Q: This site on the phage immunity repressor protein of Enterobacterales mixes strand backbone, greasy side chains and charged arginines. How can a nanobody satisfy all three?

The target: MATTLTPSHPQFVFVFAAVRRADRKPRICMLRTVASDEHAARLSLVRDYVLSFAGRLPVAEVRA

The starting nanobody: EVQLLESGGGLVQAGDSLRLSCAASGRTSSNYFMGWFRQAPGKEREFVAAIMWNVGLTYYADSVKGRFTISRDNAKNTVYLQMNSLKPEDTAIYYCAANKGSIIDQARSPSEYHYWGQGTQVTVSS

Modelled complex:
Amino acid sequence: MATTLTPSHPQFVFVFAAVRRADRKPRICMLRTVASDEHAARLSLVRDYVLSFAGRLPVAEVRA
Amino acid sequence: EVQLLESGGGLVQAGDSLRLSCAASGRTSSNYFMGWFRQAPGKEREFVAAIMWNVGLTYYADSVKGRFTISRDNAKNTVYLQMNSLKPEDTAIYYCAANKGSIIDQARSPSEYHYWGQGTQVTVSS
């Protein structure tokens, strides 16, 4: 019997209030990003945005 | 570094089905969007569908919802667009694209995609 490996890394939707660093006129927007933890989510965004953590949601609750 | 190669386009009749493929090469992060966009002559490039690779979340333009299905094959590093019930207004060049970020809010915007394929023509005759 062959073993089927389905790697599953728990993923969540992290929500940040964000301001894009390149914008001349700062505007707060809400960004939703998928990551395994808040640190990873923040690292993927910090280059382009100033971030304030706003929450974490299960992936199943996110709609396009 | 990601390279994208589309295939599967062609000439079909209204009501037919067609499946596009987009093979991705190069290493990518585990959380990114791959998507399909299309451009008809004289029109702006428009969003068709997107899938977030790691979690399988899918998004569709209203004009294709229920007719098109985006899917992926991890083993082949390939994304598919199954197009059913094709209409003449689906005629366009279809582009595969990749956004290496994981921001859900960017999935529908072509300006947020960093890598693009060369495009494949789909022509639906009436």
């Amino acid at each position: 019997m062959a073993t089927t490996l389905t790697p599953s890394h728990p993923q969540f939707v992290f929500v940040f209030a964000a301001v894009r660093r390149a914008d001349r006129k700062p505007r707060i927007c809400m960004l939703r990003t998928v990551a395994s933890d808040e640190h990873a989510a923040r690292l993927s965004l910090v280059r382009d945005y100033v971030l304030s953590f706003a929450g974490r949601l299960p992936v199943a609750e996110v709609r396009a | 570094e990601v390279q994208l190669l589309e295939s599967g386009g062609g000439l079909v009749q209204a009501g037919d089905s067609l499946r596009l493929s987009c093979a991705a090469s190069g290493r990518t992060s585990s959380n990114y969007f791959m998507g399909w966009f299309r451009q008809a002559p004289g029109k702006e490039r428009e969003f068709v569908a997107a899938i977030m690779w790691n979690v399988g979340l899918t998004y569709y333009a209203d004009s294709v919802k229920g007719r098109f299905t985006i899917s992926r094959d991890n083993a082949k590093n390939t994304v598919y667009l199954q197009m059913n019930s094709l209409k003449p207004e689906d005629t366009a060049i279809y582009y595969c694209a990749a956004n290496k970020g994981s921001i859900i809010d960017q999935a529908r915007s072509p300006s947020e995609y960093h890598y693009w394929g060369q495009g494949t023509q789909v022509t639906v005759s009436s």

A: It begins with CDR3 against a target strand and CDR2 on neighbouring residues. Nothing here is measured: every structure and every change in binding is a model's prediction. Numbering is sequential along each chain, with no antibody scheme, and residues are the binder's unless marked as the target's.

Q: Is G56R with D105E expected to enhance or reduce affinity?

A: It is expected to enhance it, and this design becomes the incumbent. In CDR3, E105 keeps aspartate's salt bridge to target R32 and hydrogen bond to that residue's backbone, while its longer chain also reaches target L31. Position 56 in CDR2 has no stable contact either way, though this trial cannot separate the swaps.

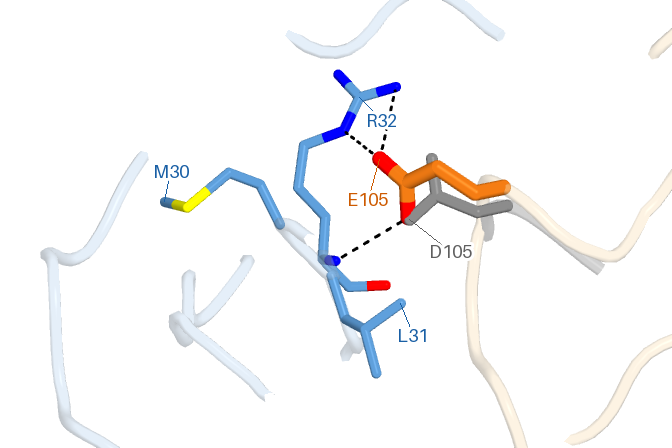
D105E beside target M30, L31 and R32, with the old side chain gray, the new orange and the target blue. In every panel, a dashed line is a polar contact in that particular model; the text counts only contacts that most of the models share.

Q: Are R56N, I103F and R108H expected to increase affinity?

A: No; a large decrease is expected, and no reliable binding pose emerges. In the incumbent, CDR3's I103 nestles against target L31, L45 and Y49, whereas R56 and R108 make little contact. A rigid ring may not fit there, but I103F is not isolated.

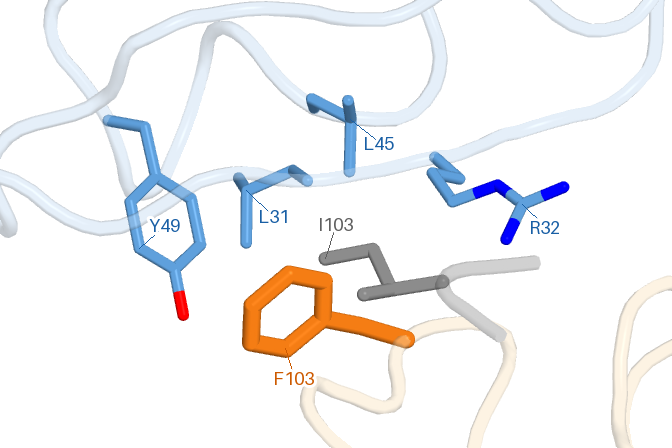
I103F beside target L31, R32, L45 and Y49.

Q: If we make N31S, I104M and E112V, do we lose affinity?

A: No, predicted affinity is roughly kept, and the incumbent stays. Methionine preserves I104's backbone pairing with target R32 and its packing against target V13, R32 and V62. In CDR1, S31 gives up hydrogen bonds to target Q11 and V34, while position 112 has no stable partner in either design.

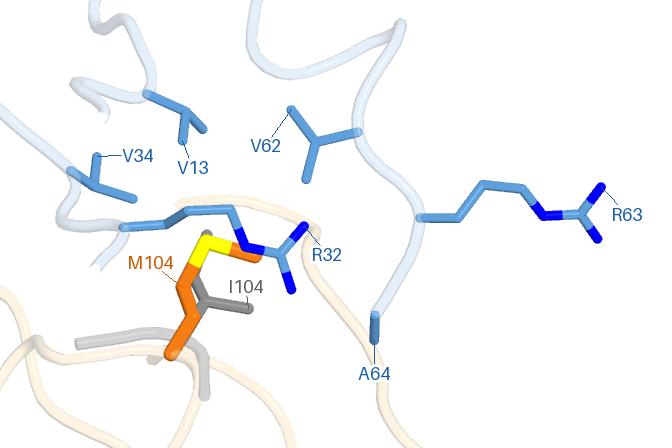
I104M beside target V13, R32 and V62.

Q: Should M52V with R56L enhance or reduce affinity?

A: A reduction is predicted. In CDR2, V52 still meets target V34 and L56 grazes target R63, but the binder shifts and Y59 leaves target A64. Valine may be too short to hold the earlier arrangement, although either swap could be responsible.

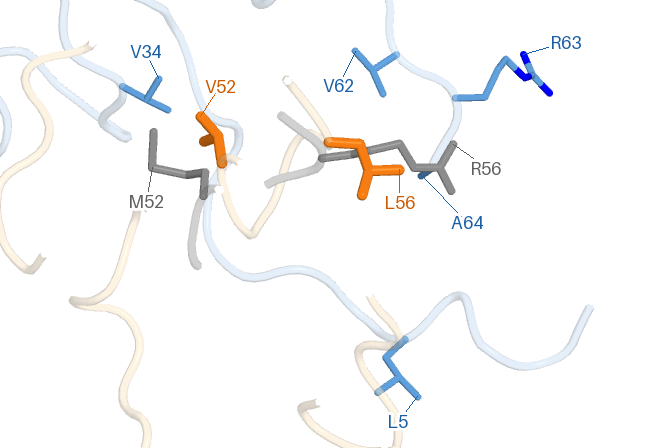
M52V and R56L beside target V34, R63 and A64.

Q: Is M52L alone expected to increase affinity?

A: Yes, a large increase is expected, making this the incumbent. Leucine lies against target V34 as methionine does, but the binder resettles. The backbones of V55 and R56 now hydrogen-bond to target R63, and L57 moves from target V59 onto that arginine. Leucine's shape seems to seat CDR2 better, outweighing N31's lost bond to target Q11.

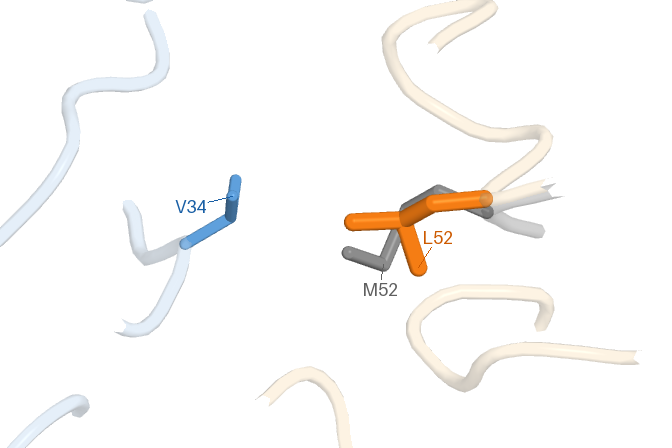
M52L beside target V34.

Q: If we make L52T, do we lose affinity?

A: Yes, predicted affinity falls sharply. Smaller, more polar threonine loses hold of target V34. Both backbone bonds to target R63 go, as does Y59's bond to the backbone of target V62, suggesting that one hydrophobic contact positions much of the loop.

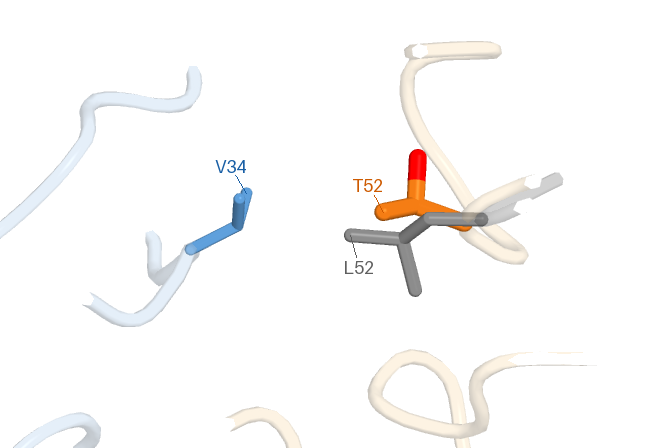
L52T beside target V34.

Q: Is E105D expected to be enhancing or reducing?

A: Expected to be strongly reducing. Aspartate keeps the salt bridge to target R32 but no longer touches target L31, and V55, R56 and L57 lose their contacts with target R63. Since the charge is unchanged, this reversal points to glutamate's extra methylene.

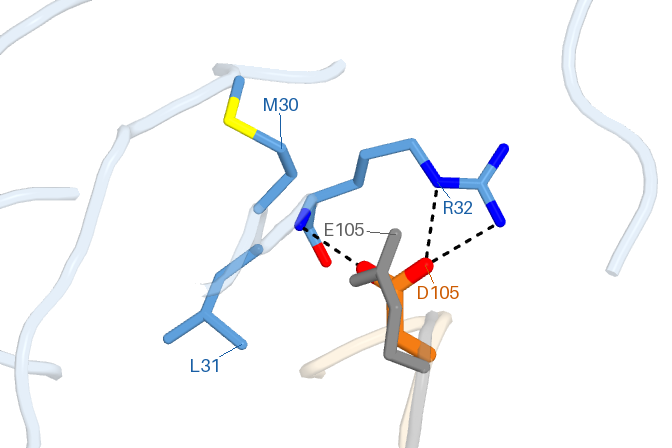
E105D beside target M30, L31 and R32.

Q: Should S102E, I103Y and E105W increase affinity?

A: No; a large decrease is expected, with the binder's placement uncertain. These CDR3 swaps replace a serine bonded to target T33 and V34, an aliphatic packing residue, and the acid paired with target R32. Any of them could explain the loss.

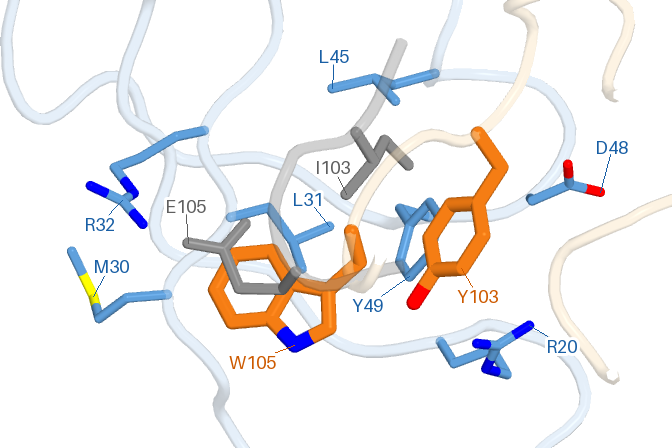
I103Y and E105W overlaid on the earlier pose, beside target L31, R32, L45 and Y49.

Q: Does N31K cost affinity?

A: No, modelled affinity is about the same, so the incumbent stays. N31 only brushes target V34 here, and lysine finds no lasting partner. Y59 also loses contact with target A64, at little apparent cost.

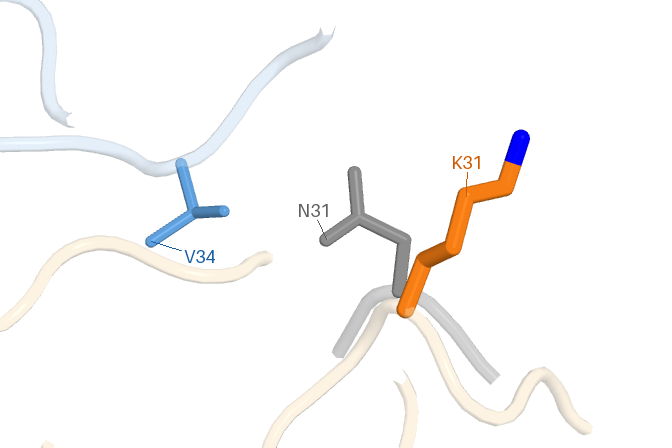
N31K beside target V34.

Q: Are T28I, Y32S and N54S expected to enhance or reduce affinity?

A: They are expected to enhance it, and all three join the incumbent. CDR1 positions 28 and 32 have no stable target contact before or after. Position 54 in CDR2 trades a faint touch on target Q11 for one on target V34, and I104 loses target V13. These contacts do not explain the gain.

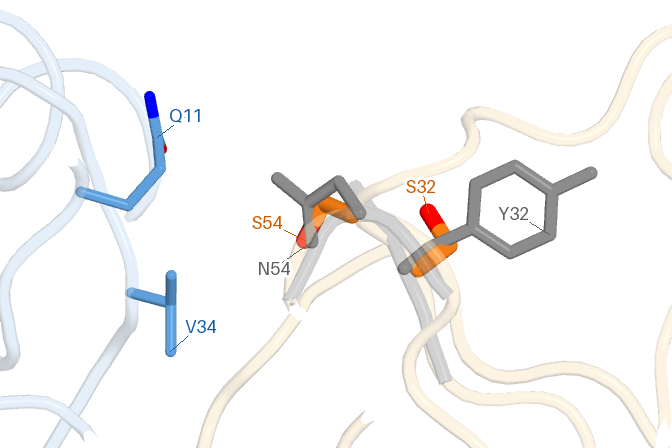
N54S and Y32S with target Q11 and V34.

Q: Is S102R with I104L expected to increase affinity?

A: No; a steep drop is expected. L104 reproduces isoleucine's contacts, but R102 lacks serine's side-chain hydrogen bond to target T33. N31 and Y59 also lose their bonds to target backbone. The bulky arginine is the likelier cause, though it is not isolated.

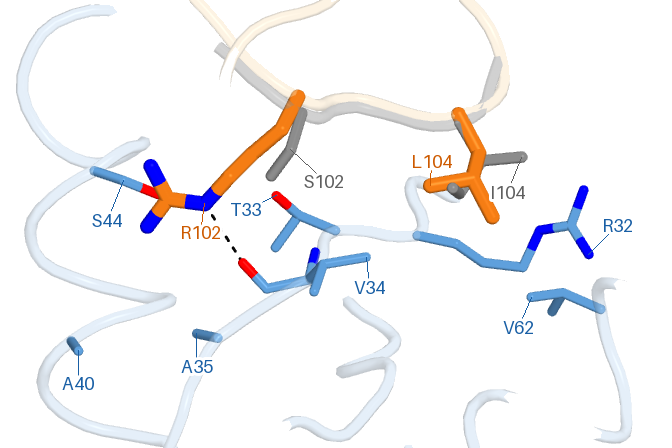
S102R and I104L beside target R32, T33, V34 and V62.

Q: If we make S54L, R56L and S102Y, do we lose affinity?

A: Yes, computed affinity falls greatly. L54 adds packing against target P7 and Q11, and L56 retains the backbone bond to target R63. Y102 reaches target S44 but sacrifices the side-chain bond to target T33, while E112 loses the incumbent's salt bridge to target R20. Extra packing apparently cannot repay the lost polar contacts.

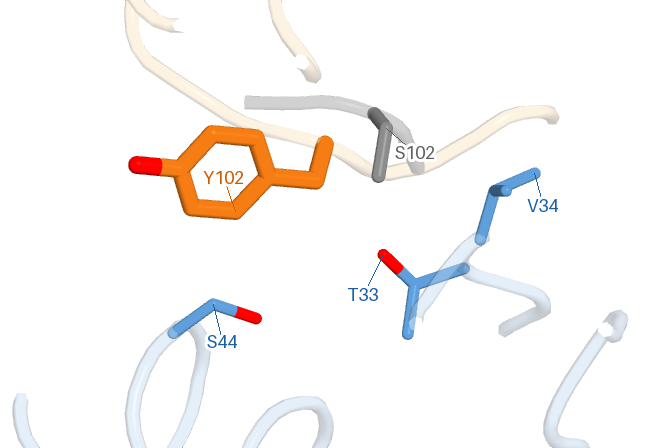
S102Y beside target T33, V34 and S44.

Q: Should V55A with S102W be enhancing or reducing?

A: It is predicted to be heavily reducing, without a trustworthy pose. Alanine trims a valine that touches target Q11, V34 and V59, and tryptophan puts a large ring where serine bonds to the strand. Lost packing and crowding are both plausible.

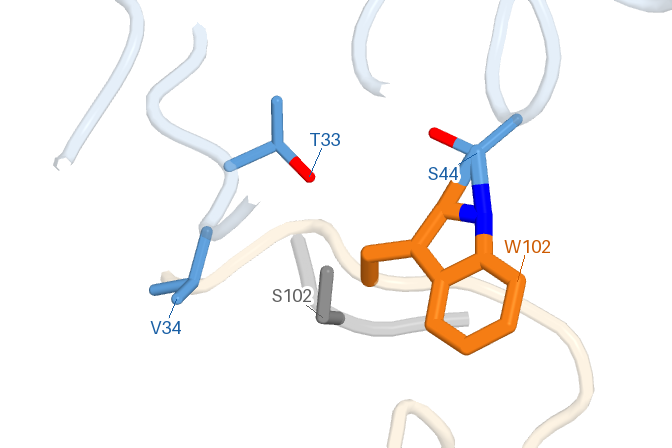
S102W beside target T33, V34 and S44.

Q: Is E105P expected to increase affinity?

A: No; a large decrease is expected, and no convincing complex forms. Proline cannot replace glutamate's salt bridge to target R32. It also lacks a backbone NH and restricts the loop's shape, which probably disturbs pairing with the strand.

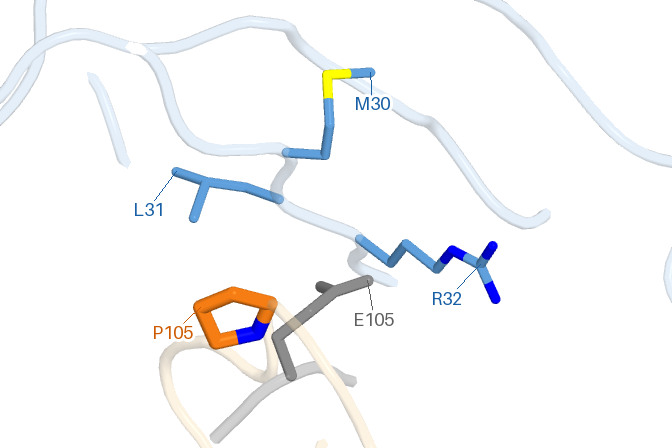
E105P beside target M30, L31 and R32.

Q: Do we lose affinity with V55L, I104M and E112K?

A: Yes, the predicted loss is large. L55 no longer touches target Q11, and L52 comes off target V34. K112 replaces the salt bridge to target R20 with a like charge. M104 keeps isoleucine's contacts and appears in an earlier neutral trial, so suspicion falls on the other two swaps.

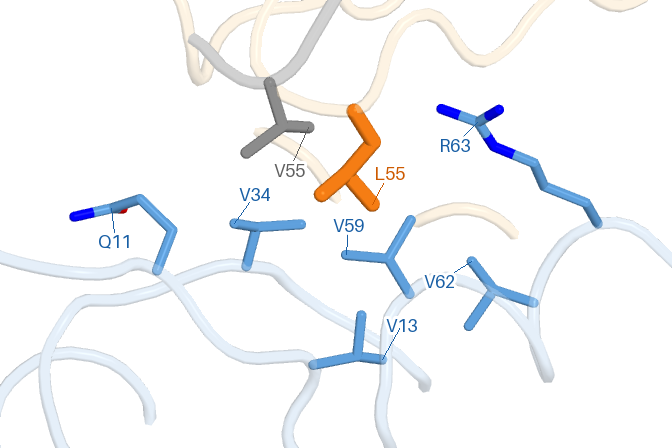
V55L beside target Q11, V34, V59 and R63.

Q: Is I103Y with I104N expected to enhance or reduce affinity?

A: It is expected to reduce it severely, leaving the pose unresolved. The two isoleucines cover target L31, L45, Y49, R32 and V62. A bulky phenol and a polar amide probably suit that largely greasy surface poorly.

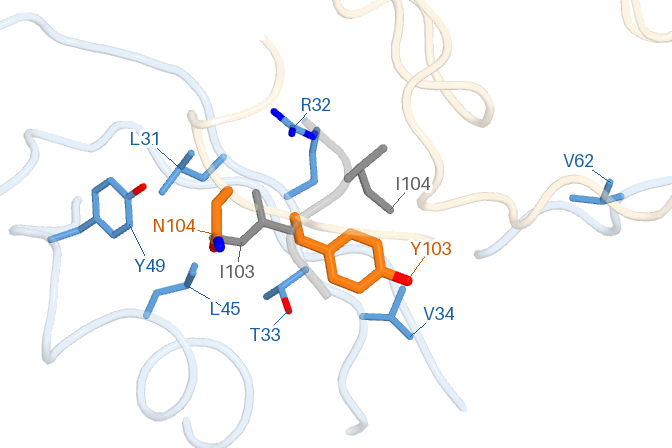
I103Y and I104N beside target L31, R32, L45, Y49 and V62.

Q: Should R56N, L57Y and Y59M increase affinity?

A: No; a large decrease is predicted. The binder shifts, with Y57 lying on target V34 instead of target V62 and R63. N56 and M59 make no stable contact, and V55 also loses its bond to target R63. CDR2 seems to release the target's C-terminal end.

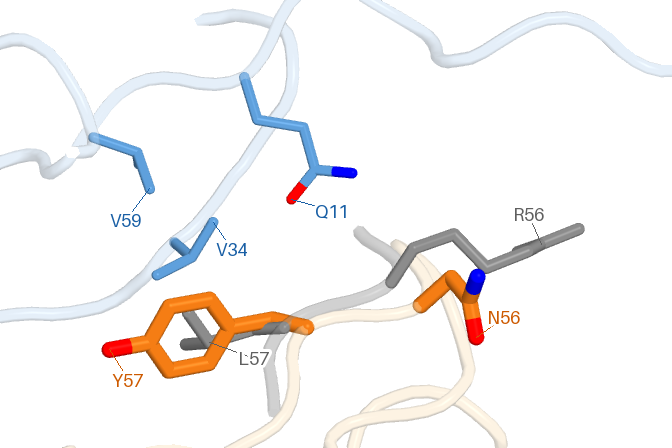
L57Y and R56N beside target Q11, V34 and V59, with the old binder overlaid on the new pose.

Q: Which design is best overall?

A: The one carrying T28I, Y32S, M52L, N54S, G56R and D105E. It is predicted to bind far better than the start, with a confidently modelled interface.

Its sequence: EVQLLESGGGLVQAGDSLRLSCAASGRISSNSFMGWFRQAPGKEREFVAAILWSVRLTYYADSVKGRFTISRDNAKNTVYLQMNSLKPEDTAIYYCAANKGSIIEQARSPSEYHYWGQGTQVTVSS

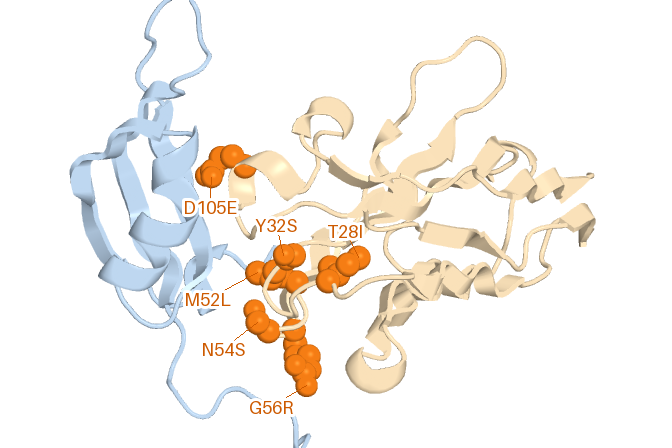
The final complex, with the target pale blue, the binder pale orange and changed side chains as orange spheres.

Q: What does this target want from a binder?

A: The predictions favor a CDR3 fitted closely to the target strand from L31 to V34. That means a small hydrogen-bonding serine at 102, nonaromatic hydrophobic side chains at 103 and 104, and glutamate at 105 to reach both target L31 and R32. Q106 and E112 add polar links to target Y49 and R20.

In CDR2, they favor leucine at 52 against target V34, with V55, L57, Y59 and the backbone of 56 holding target V62 through A64. Binder position 31 looks tolerant.

They disfavor short side chains at 52 and aspartate or proline at 105. Bulk at 102 and aromatic rings at 103 also look worth avoiding, although that evidence comes entirely from combined swaps.